# A helical minibinder against a Hyphomicrobiales oxidoreductase

A methionine lies at the centre of this binding site, offering a flexible, nonpolar side chain from one of the target's helices. Around it are a second helix, an alanine-rich loop and a rim of charged residues. The target is an oxidoreductase from Hyphomicrobiales, probably involved in sulfite reduction, and the sequence used may be a single domain of it.

Target sequence: MSDKAHTPSLWTLDGFKENAYTRVETLEDGAASARMLVTLETFLSFEDAQREMIISRIGVELQPGEAVDALLPYLARLPMIALAFPAYTDGRSYSKAQLLRERHGYKGELRATGDVLLDQVAHMLRVGFTVLEVSHQPTIERLARGDLGGIAHAYQPAARTAPASGGYSWRRLAG

Starting binder, 65 residues: NGQALREYRRARSYFMELLRKEGGSMSAKRIREWLAILSSLRVAVIEEEEEERRERGEYPHHHHQ

Computed backbone of the complex, before any changes:
């Protein structure tokens, strides 16, 4: 069921949208697409003339360990930058988003990719992400009905009952 | 207003001149990369033309339909 209904995978405050970018590893792999999403390494590997001719159609994805500095000469021309979130504990992509928006005035699309979960959505919007790439089905369903994750429920299942200590086996589930 | 068409024409002119000047020394891989850039820009031109038709009349035959 979900594989057929999963056409929209990009979310914005205006709802889900089509993904205009095709993630590719090389220029040759992008020949059939009007817009390509490439790695930083691939982007920097283009010849200067190649880059100049196609840059208005290129998005670049940065991993958390990759600095924005390599993109600074291109910020006025890049239509999209994606920042990856391979783990929620890595705060570098939040810091990069804030740096791009606040210090460098980046006006293009700023896309969050990787593991995007509902609890991160508010912070991502706050630091300047405008498009979220979501693949976690429960998160997609909640976003579709307007739930933006402002609730700090903390997962507390009702299975938790009275605590115990020592090596004792405890309340199991209740919640 | 025809930005993809201008980009395509610019890239094609640059590549044709590059071939004339350096074609014998270009690797096959480098040639395929340039052809991919031109192909991608052609797809963009087609998409731009389709979008312009929609904006003019929402149908392909908007002039005198």
């Amino acid at each position: 069921m979900s594989d057929k209904a999963h056409t929209p995978s990009l979310w914005t405050l205006d709802g889900f949208k089509e993904n205009a970018y095709t993630r590719v590893e090389t220029l040759e792999d992008g020949a059939a697409s009007a817009r390509m999403l490439v790695t930083l390494e691939t982007f920097l590997s283009f010849e200067d003339a190649q880059r100049e001719m196609i840059i208005s159609r290129i998005g670049v994805e940065l991993q958390p360990g990759e600095a924005v500095d390599a993109l600074l000469p291109y910020l006025a021309r890049l239509p999209m930058i994606a920042l990856a979130f391979p783990a929620y504990t890595d705060g570098r992509s939040y810091s990069k988003a804030q740096l791009l928006r606040e210090r460098h005035g980046y006006k293009g699309e700023l896309r969050a990719t990787g593991d995007v979960l509902l609890d991160q959505v508010a912070h991502m919007l706050r630091v300047g992400f405008t498009v979220l790439e979501v693949s976690h089905q429960p998160t997609i369903e909640r976003l579709a009905r307007g739930d933006l994750g402002g609730i700090a429920h903390a997962y507390q299942p009702a299975a938790r009952t009275a605590p115990a200590s020592g090596g004792y086996s405890w309340r199991r589930l209740a919640g | 207003n025809g930005q993809a068409l201008r980009e395509y024409r610019r890239a094609r002119s640059y590549f044709m001149e590059l071939l004339r000047k350096e074609g014998g020394s270009m690797s096959a891989k480098r040639i395929r990369e340039w052809l991919a850039i031109l192909s991608s820009l052609r797809v963009a031109v087609i998409e731009e033309e389709e979008e312009e038709r929609r904006e003019r009349g929402e149908y392909p035959h908007h002039h005198h339909q």

The binder presents two helices. On the first, R10, A11 and Y14 gather around the target methionine, M53, while E7 reaches target S56 and R57. On the second, W34 and I37 cover the patch around target Q50, R30 and R32 pair with target glutamates, and S39, S40 and V43 follow the target stretch from A31 to A34.

All structures and outcomes here come from a structure prediction model, and real binding may differ. Each design is made from the baseline, the best sequence up to that point, and substitutions always refer to the binder.

## The surroundings of target M53

The first design carries Y8F, which is predicted to boost binding. Position 8 lies on the first helix, and neither tyrosine nor phenylalanine keeps up a contact with the target, so the interface does not explain the benefit of removing the hydroxyl. F8 joins the baseline.

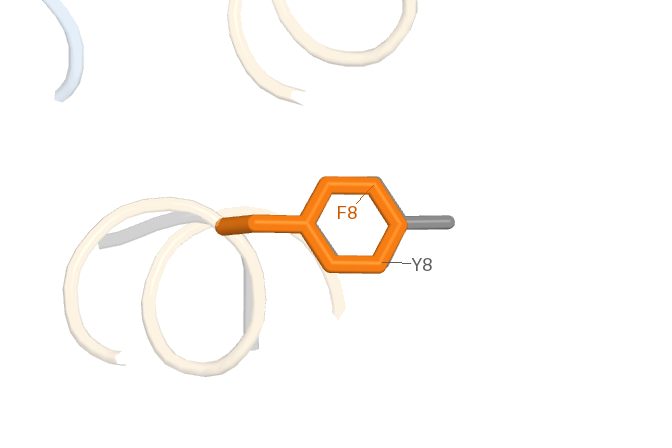
Y8F is shown with the old side chain gray and the new one orange, and no target residue, otherwise blue, is near enough to draw. The close-ups each come from a single predicted structure, whose polar contacts are dashed; a bond that most other predictions lack is treated as absent in the text.

With A11I, on the same helix, computed binding goes down steeply. The alanine rests against target M53, whereas the isoleucine variant cannot be placed on the target with confidence. A larger, branched side chain probably crowds this close approach, and A11 stays.

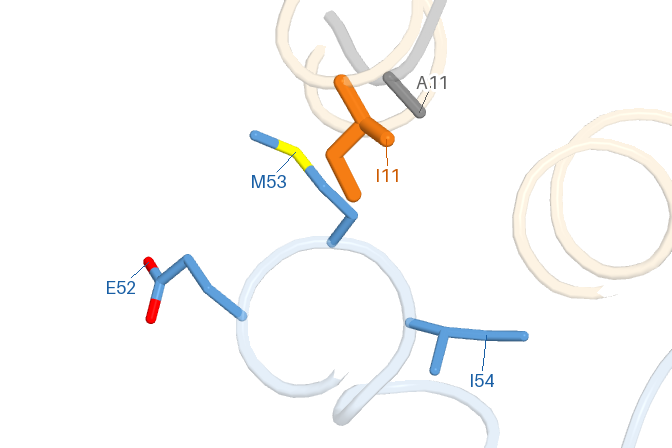
A11I is laid onto the earlier pose, beside target E52, M53 and I54.

Y14F makes predicted affinity fall sharply. Both rings lie against target A49 and M53, so no lost contact accounts for the result. The hydroxyl may matter for solvation or for positioning the ring, and the baseline keeps its tyrosine.

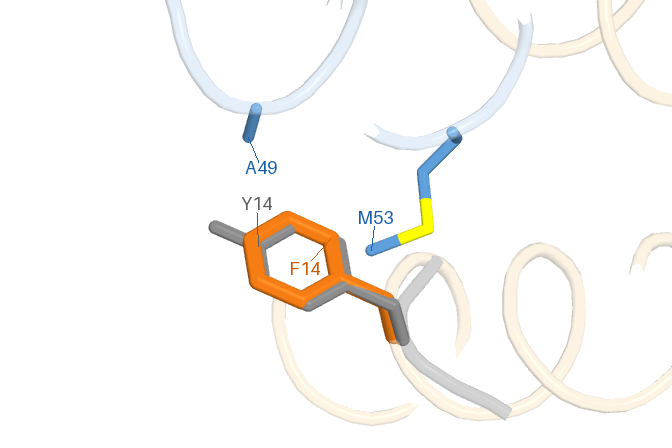
Y14F is shown with target A49 and M53.

On the second helix, L41A is predicted to diminish binding greatly. Leucine only grazes target M53 and R57, yet with alanine the model finds no reliable binding arrangement. Its bulk may support the binder's own packing just behind the interface, and it is retained.

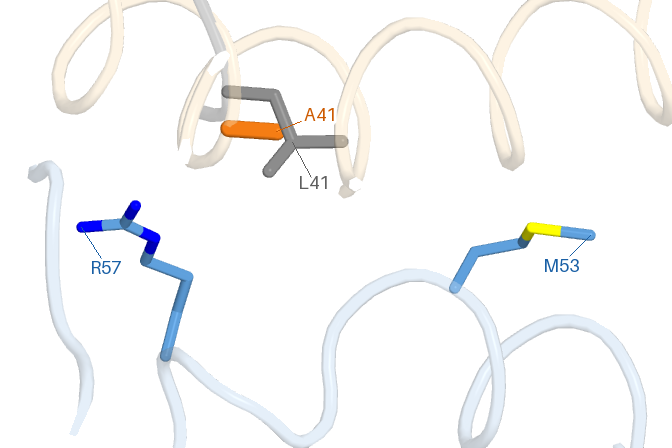
L41A is superimposed on the earlier pose, near target M53 and R57.

## Binder positions outside the contact surface

Computed binding goes up with N1S. Neither residue at this terminal loop position has a lasting target contact. A salt bridge between binder R10 and target E52, present in the baseline, disappears, which suggests that it is dispensable but leaves the gain unexplained. S1 is carried forward with F8.

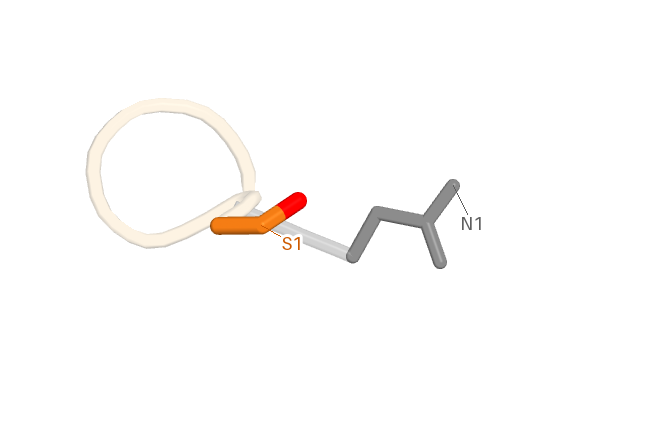
N1S is shown with the old binder laid onto the new pose and no target residue nearby.

The R53A design is less likely to bind, by the model, and is set aside. Binder position 53 lies on the second helix and engages the target as neither arginine nor alanine. One possibility is that the arginine stabilizes this glutamate-rich stretch of the binder by offsetting its charge.

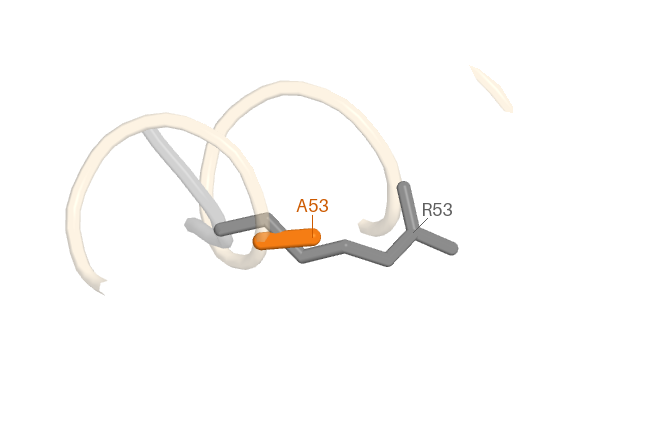
Binder R53A is shown with no target residue close enough to draw.

## The central patch and its acidic rim

The combination A4V/Y14T/I37L/A44L has a much lower predicted affinity and is dropped. In the baseline, binder A4 skims target R57, Y14 covers target A49 and M53, I37 fits among target L27, Q50 and I54, and A44 meets target A34 and R57. The variant has no dependable placement. It enlarges two alanines, removes an aromatic ring and reshapes a central side chain, and these effects cannot be separated.

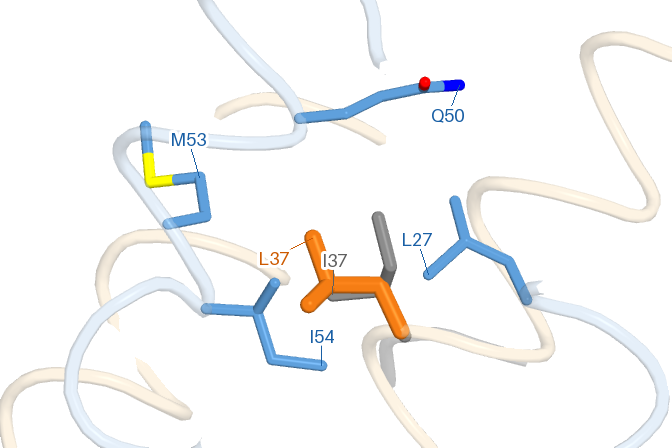
I37L, one of the four substitutions, is laid onto the earlier pose with target L27, Q50, M53 and I54.

R30I sends computed binding far down. The arginine, early in the second helix, lies along target E47 and forms a salt bridge with it; with isoleucine, the model no longer settles on a complex. A short hydrocarbon cannot pair with a carboxylate, which plausibly explains the loss. R30 remains.

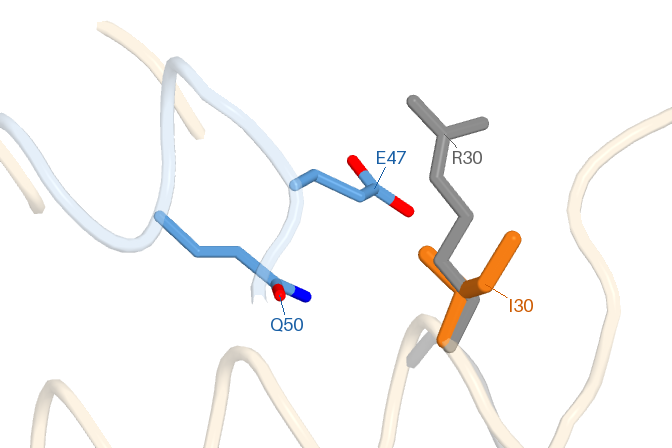
R30I is overlaid on the earlier pose, next to target E47 and Q50.

## Around target A34 and R57

Predicted affinity is about the same after E47I. Binder position 47, farther along the second helix, only brushes target A34 as either glutamate or isoleucine. So marginal a contact seems indifferent to charge, and the baseline is unchanged.

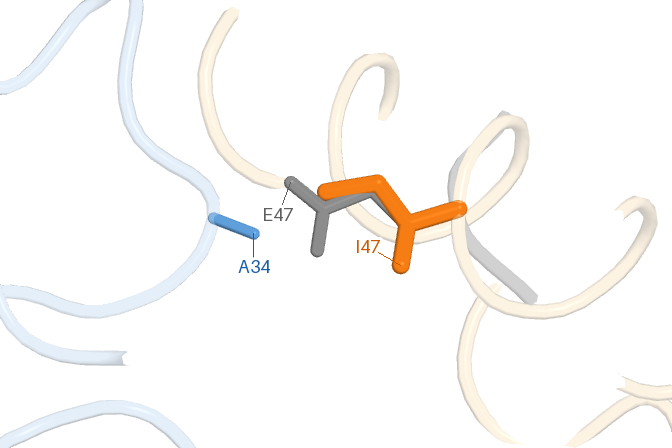
Binder E47I is shown beside target A34.

One helical turn earlier, A44V is predicted to diminish binding severely. Valine meets target A34 and R57 just as alanine does, and binder R10 even regains its salt bridge with target E52. The contacts give no clear cause, although the extra methyl groups may fit poorly, and valine favors a helix less than alanine does. A44 is kept.

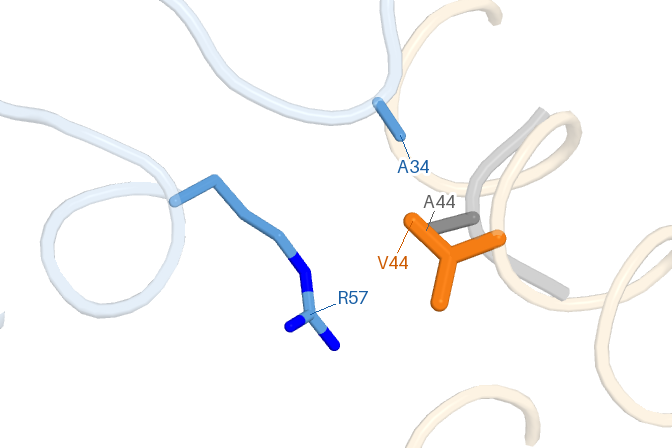
A44V is shown with target A34 and R57.

The A4S design is far less likely to bind, by the model. Alanine, near the start of the first helix, lightly touches target R57, while serine forms a hydrogen bond to it. The like charges of binder E33 and target E47 also cease to be close. Both changes look helpful and so do not explain the outcome, though an exposed hydrogen bond often gains little over one with water. Alanine stays.

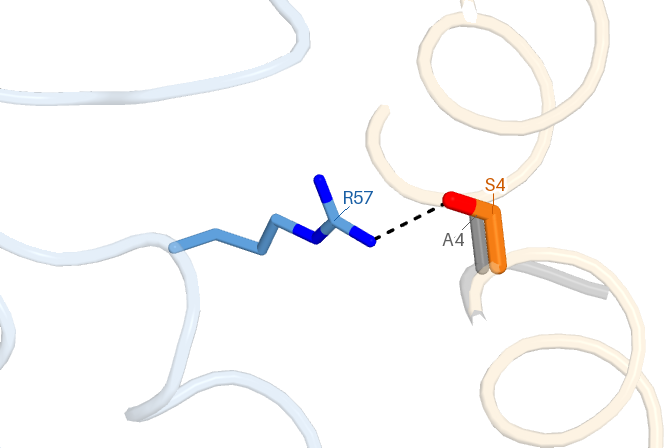
A4S is shown next to target R57.

## The far end of the binder's second helix

With P60H, predicted affinity falls a long way, and the proline is retained. Neither residue holds a contact with the target. Proline restricts the backbone and may shape the end of the helix, but the interface itself offers no explanation.

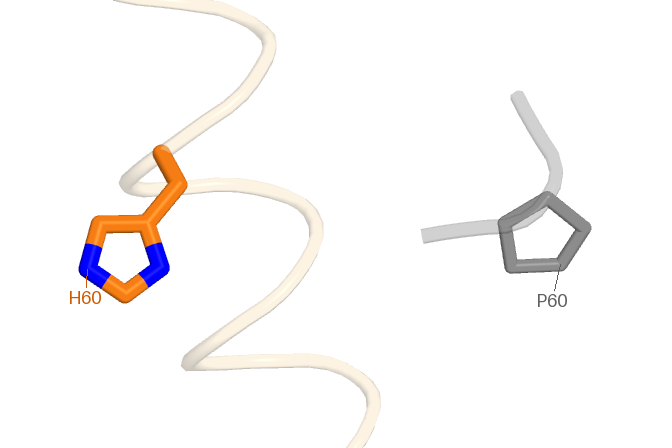
P60H is shown with the old binder laid onto the new pose and no target residue in range.

## Along target A31 to A34

Computed binding goes down markedly for A4V/R10Y/A11I/V43A, which is not adopted. Binder V4 still skims target R57, and Y10 and I11 both maintain contact with target M53, so isoleucine can be accommodated in this setting. Binder A43 reaches only target A34, where valine also covers A32 and S33. Binder E7 loses its hydrogen bond to target S56, while binder E47 gains a salt bridge with target R35. Thinner coverage of the loop may contribute, as may A11I, which is unfavorable alone.

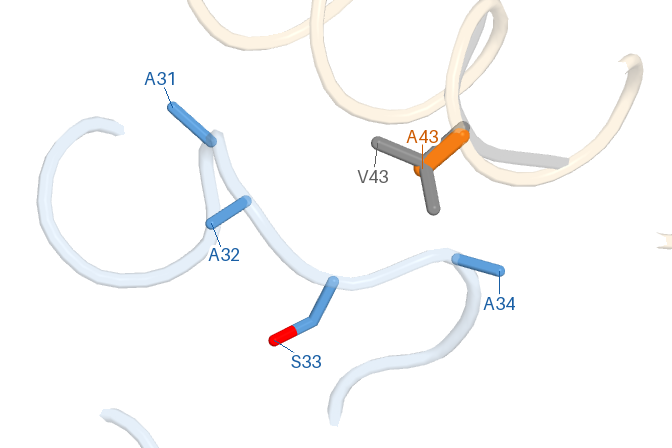
V43A, one of the four substitutions, is shown with target A31, A32, S33 and A34.

For S1P/S39A/E52A/Y59E, predicted affinity rises, and all four substitutions enter the baseline. Only position 39 is in steady contact with the target: serine lies against target A31 and hydrogen bonds to its backbone, while alanine keeps the contact without the bond. That bond therefore appears unnecessary. The new alanines may favor the second helix, but no single substitution can be credited.

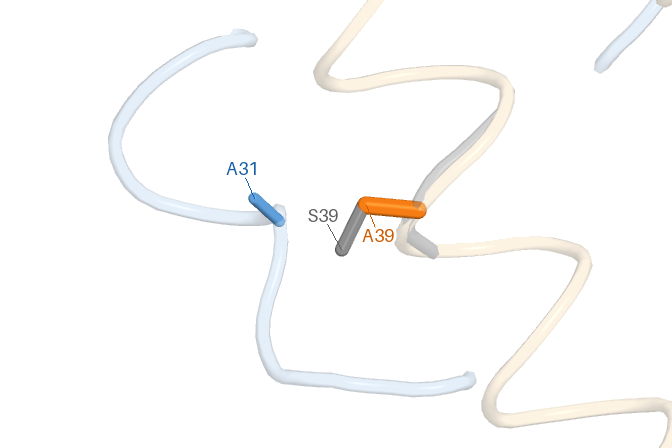
S39A, one of the four substitutions, is shown against target A31.

## The nonpolar faces of the target helices

L41E leaves the binder much less likely to bind, by the model. In the current baseline, leucine sits at the fringe of target M53, I54 and R57, and the glutamate variant yields no trustworthy complex despite the nearby arginine. Together with L41A, this suggests that the position needs nonpolar bulk. Leucine is kept.

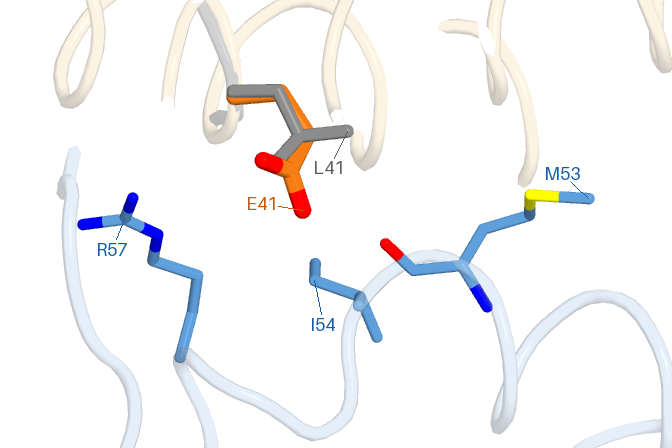
L41E is laid onto the earlier pose, with target M53, I54 and R57.

E7D/A11R/E33A/A36R is predicted to diminish binding greatly and is discarded. In the baseline, binder E7 bonds with target S56 and R57, A11 meets target M53, E33 touches target L27 and hydrogen bonds to Q50, and A36 rests on target E28 and A31. The variant adopts a different pose, in which D7, A33 and R36 have no consistent partners and R11 just reaches target A174. Long arginines in place of snug alanines, along with lost polar pairings, may dislodge the binder, though the share of each is unknown.

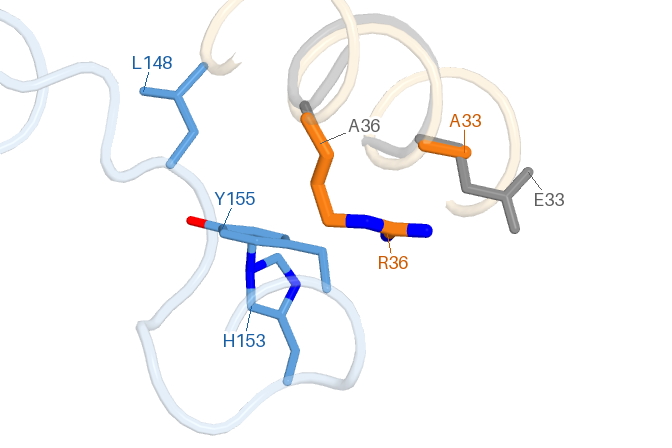
A36R and E33A are shown with the old binder laid onto the new pose, near target L148, H153 and Y155.

## Target E28 and the neighbouring loop

Predicted affinity is far lower with A36E. The alanine's methyl group lies against target E28 and A31, and the glutamate variant cannot be positioned reliably. Glutamate probably brings both excess bulk and repulsion from target E28. A size limit would also fit the design containing the oppositely charged A36R. A36 stays.

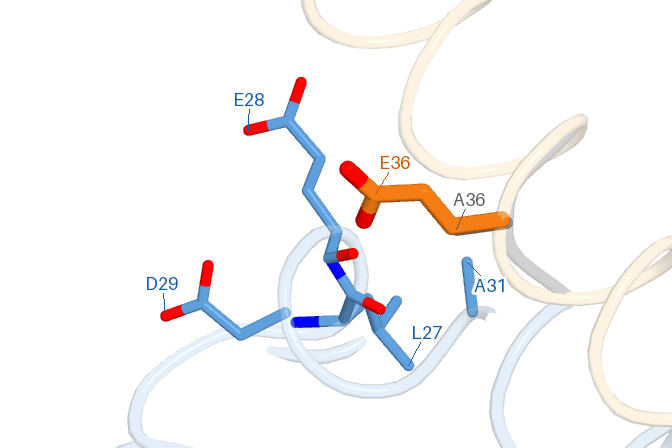
A36E is superimposed on the earlier pose, beside target L27, E28, D29 and A31.

V43I leaves computed binding essentially level. Isoleucine spans target A32, S33 and A34 as valine does, although the backbone hydrogen bond between binder S40 and target A31 is lost, as is the contact of binder A44 with target A34. The loop seems to accept either branched side chain, and the baseline retains valine.

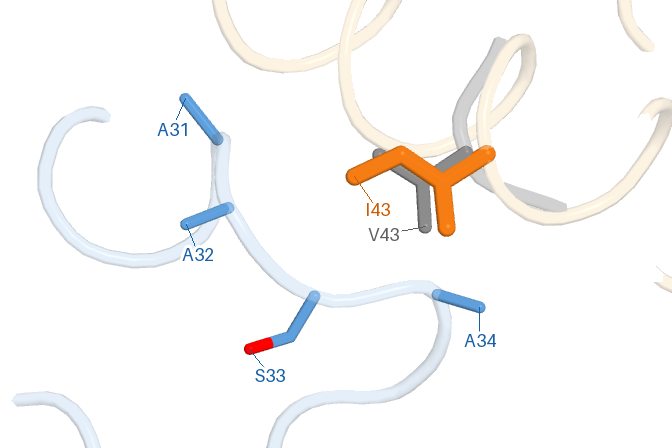
V43I is shown along target A31, A32, S33 and A34.

With R32Q, predicted affinity falls steeply. Arginine lies against target E28 and forms a salt bridge, whereas the shorter, neutral glutamine scarcely reaches it. Binder A36 also trades its contact with target A31 for one with L27. The charge pair probably helps to position this part of the second helix, and R32 is kept.

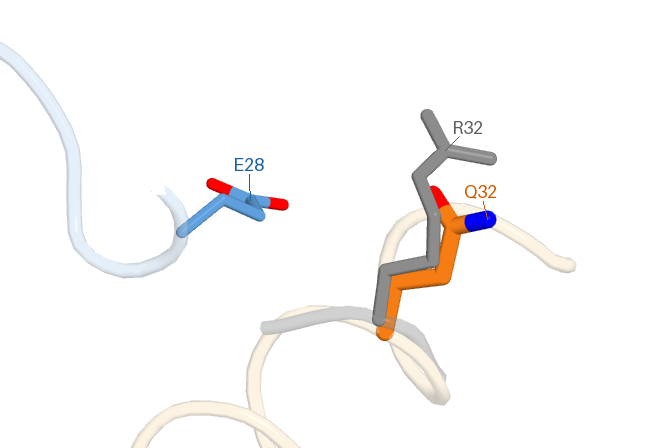
R32Q is shown with target E28.

## The interface as a whole

The best design is the baseline reached through Y8F, N1S and S1P/S39A/E52A/Y59E. It differs from the start by N1P/Y8F/S39A/E52A/Y59E, its predicted affinity is much higher, and its interface is modelled with confidence. Only position 39 among these steadily touches the target, so the contacts leave most of the gain unexplained.

Final binder: PGQALREFRRARSYFMELLRKEGGSMSAKRIREWLAILASLRVAVIEEEEEARRERGEEPHHHHQ

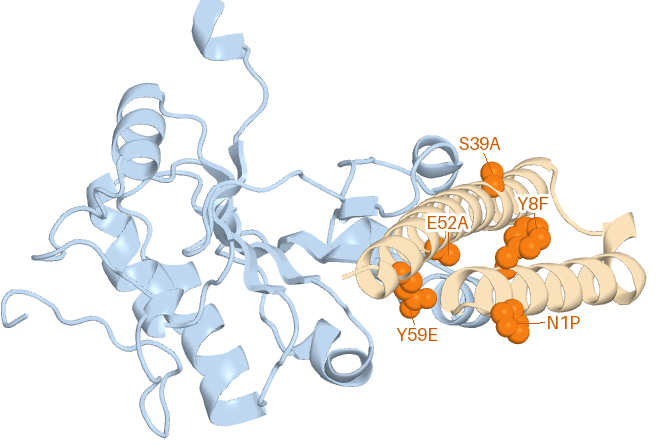
The final complex is shown with the target pale blue, the binder pale orange and the side chains that differ from the start as orange spheres.

The predictions favor a close-fitting, largely nonpolar centre with complementary charges at its rim. Binder R10, A11, Y14 and W34 surround target M53, with tyrosine preferred over phenylalanine at 14. Binder I37 covers target L27, Q50 and I54, backed by leucine at 41. At the rim, arginines at 30 and 32 are favored opposite target E47 and E28. Binder E7 pairs with target S56 and R57, E33 with target Q50, and S40 with the target backbone at A31 and S33, although these three, like R10, W34 and I37, are never varied alone.

Where the chains approach closely, the model prefers alanine at binder positions 4, 11, 36 and 44 and accepts it at 39, while valine or isoleucine at 43 suits the target loop. The predictions argue against enlarging the four preferred alanines, shrinking or charging binder L41, placing an acid against target E28, or removing the positive charge at binder position 30 or 32.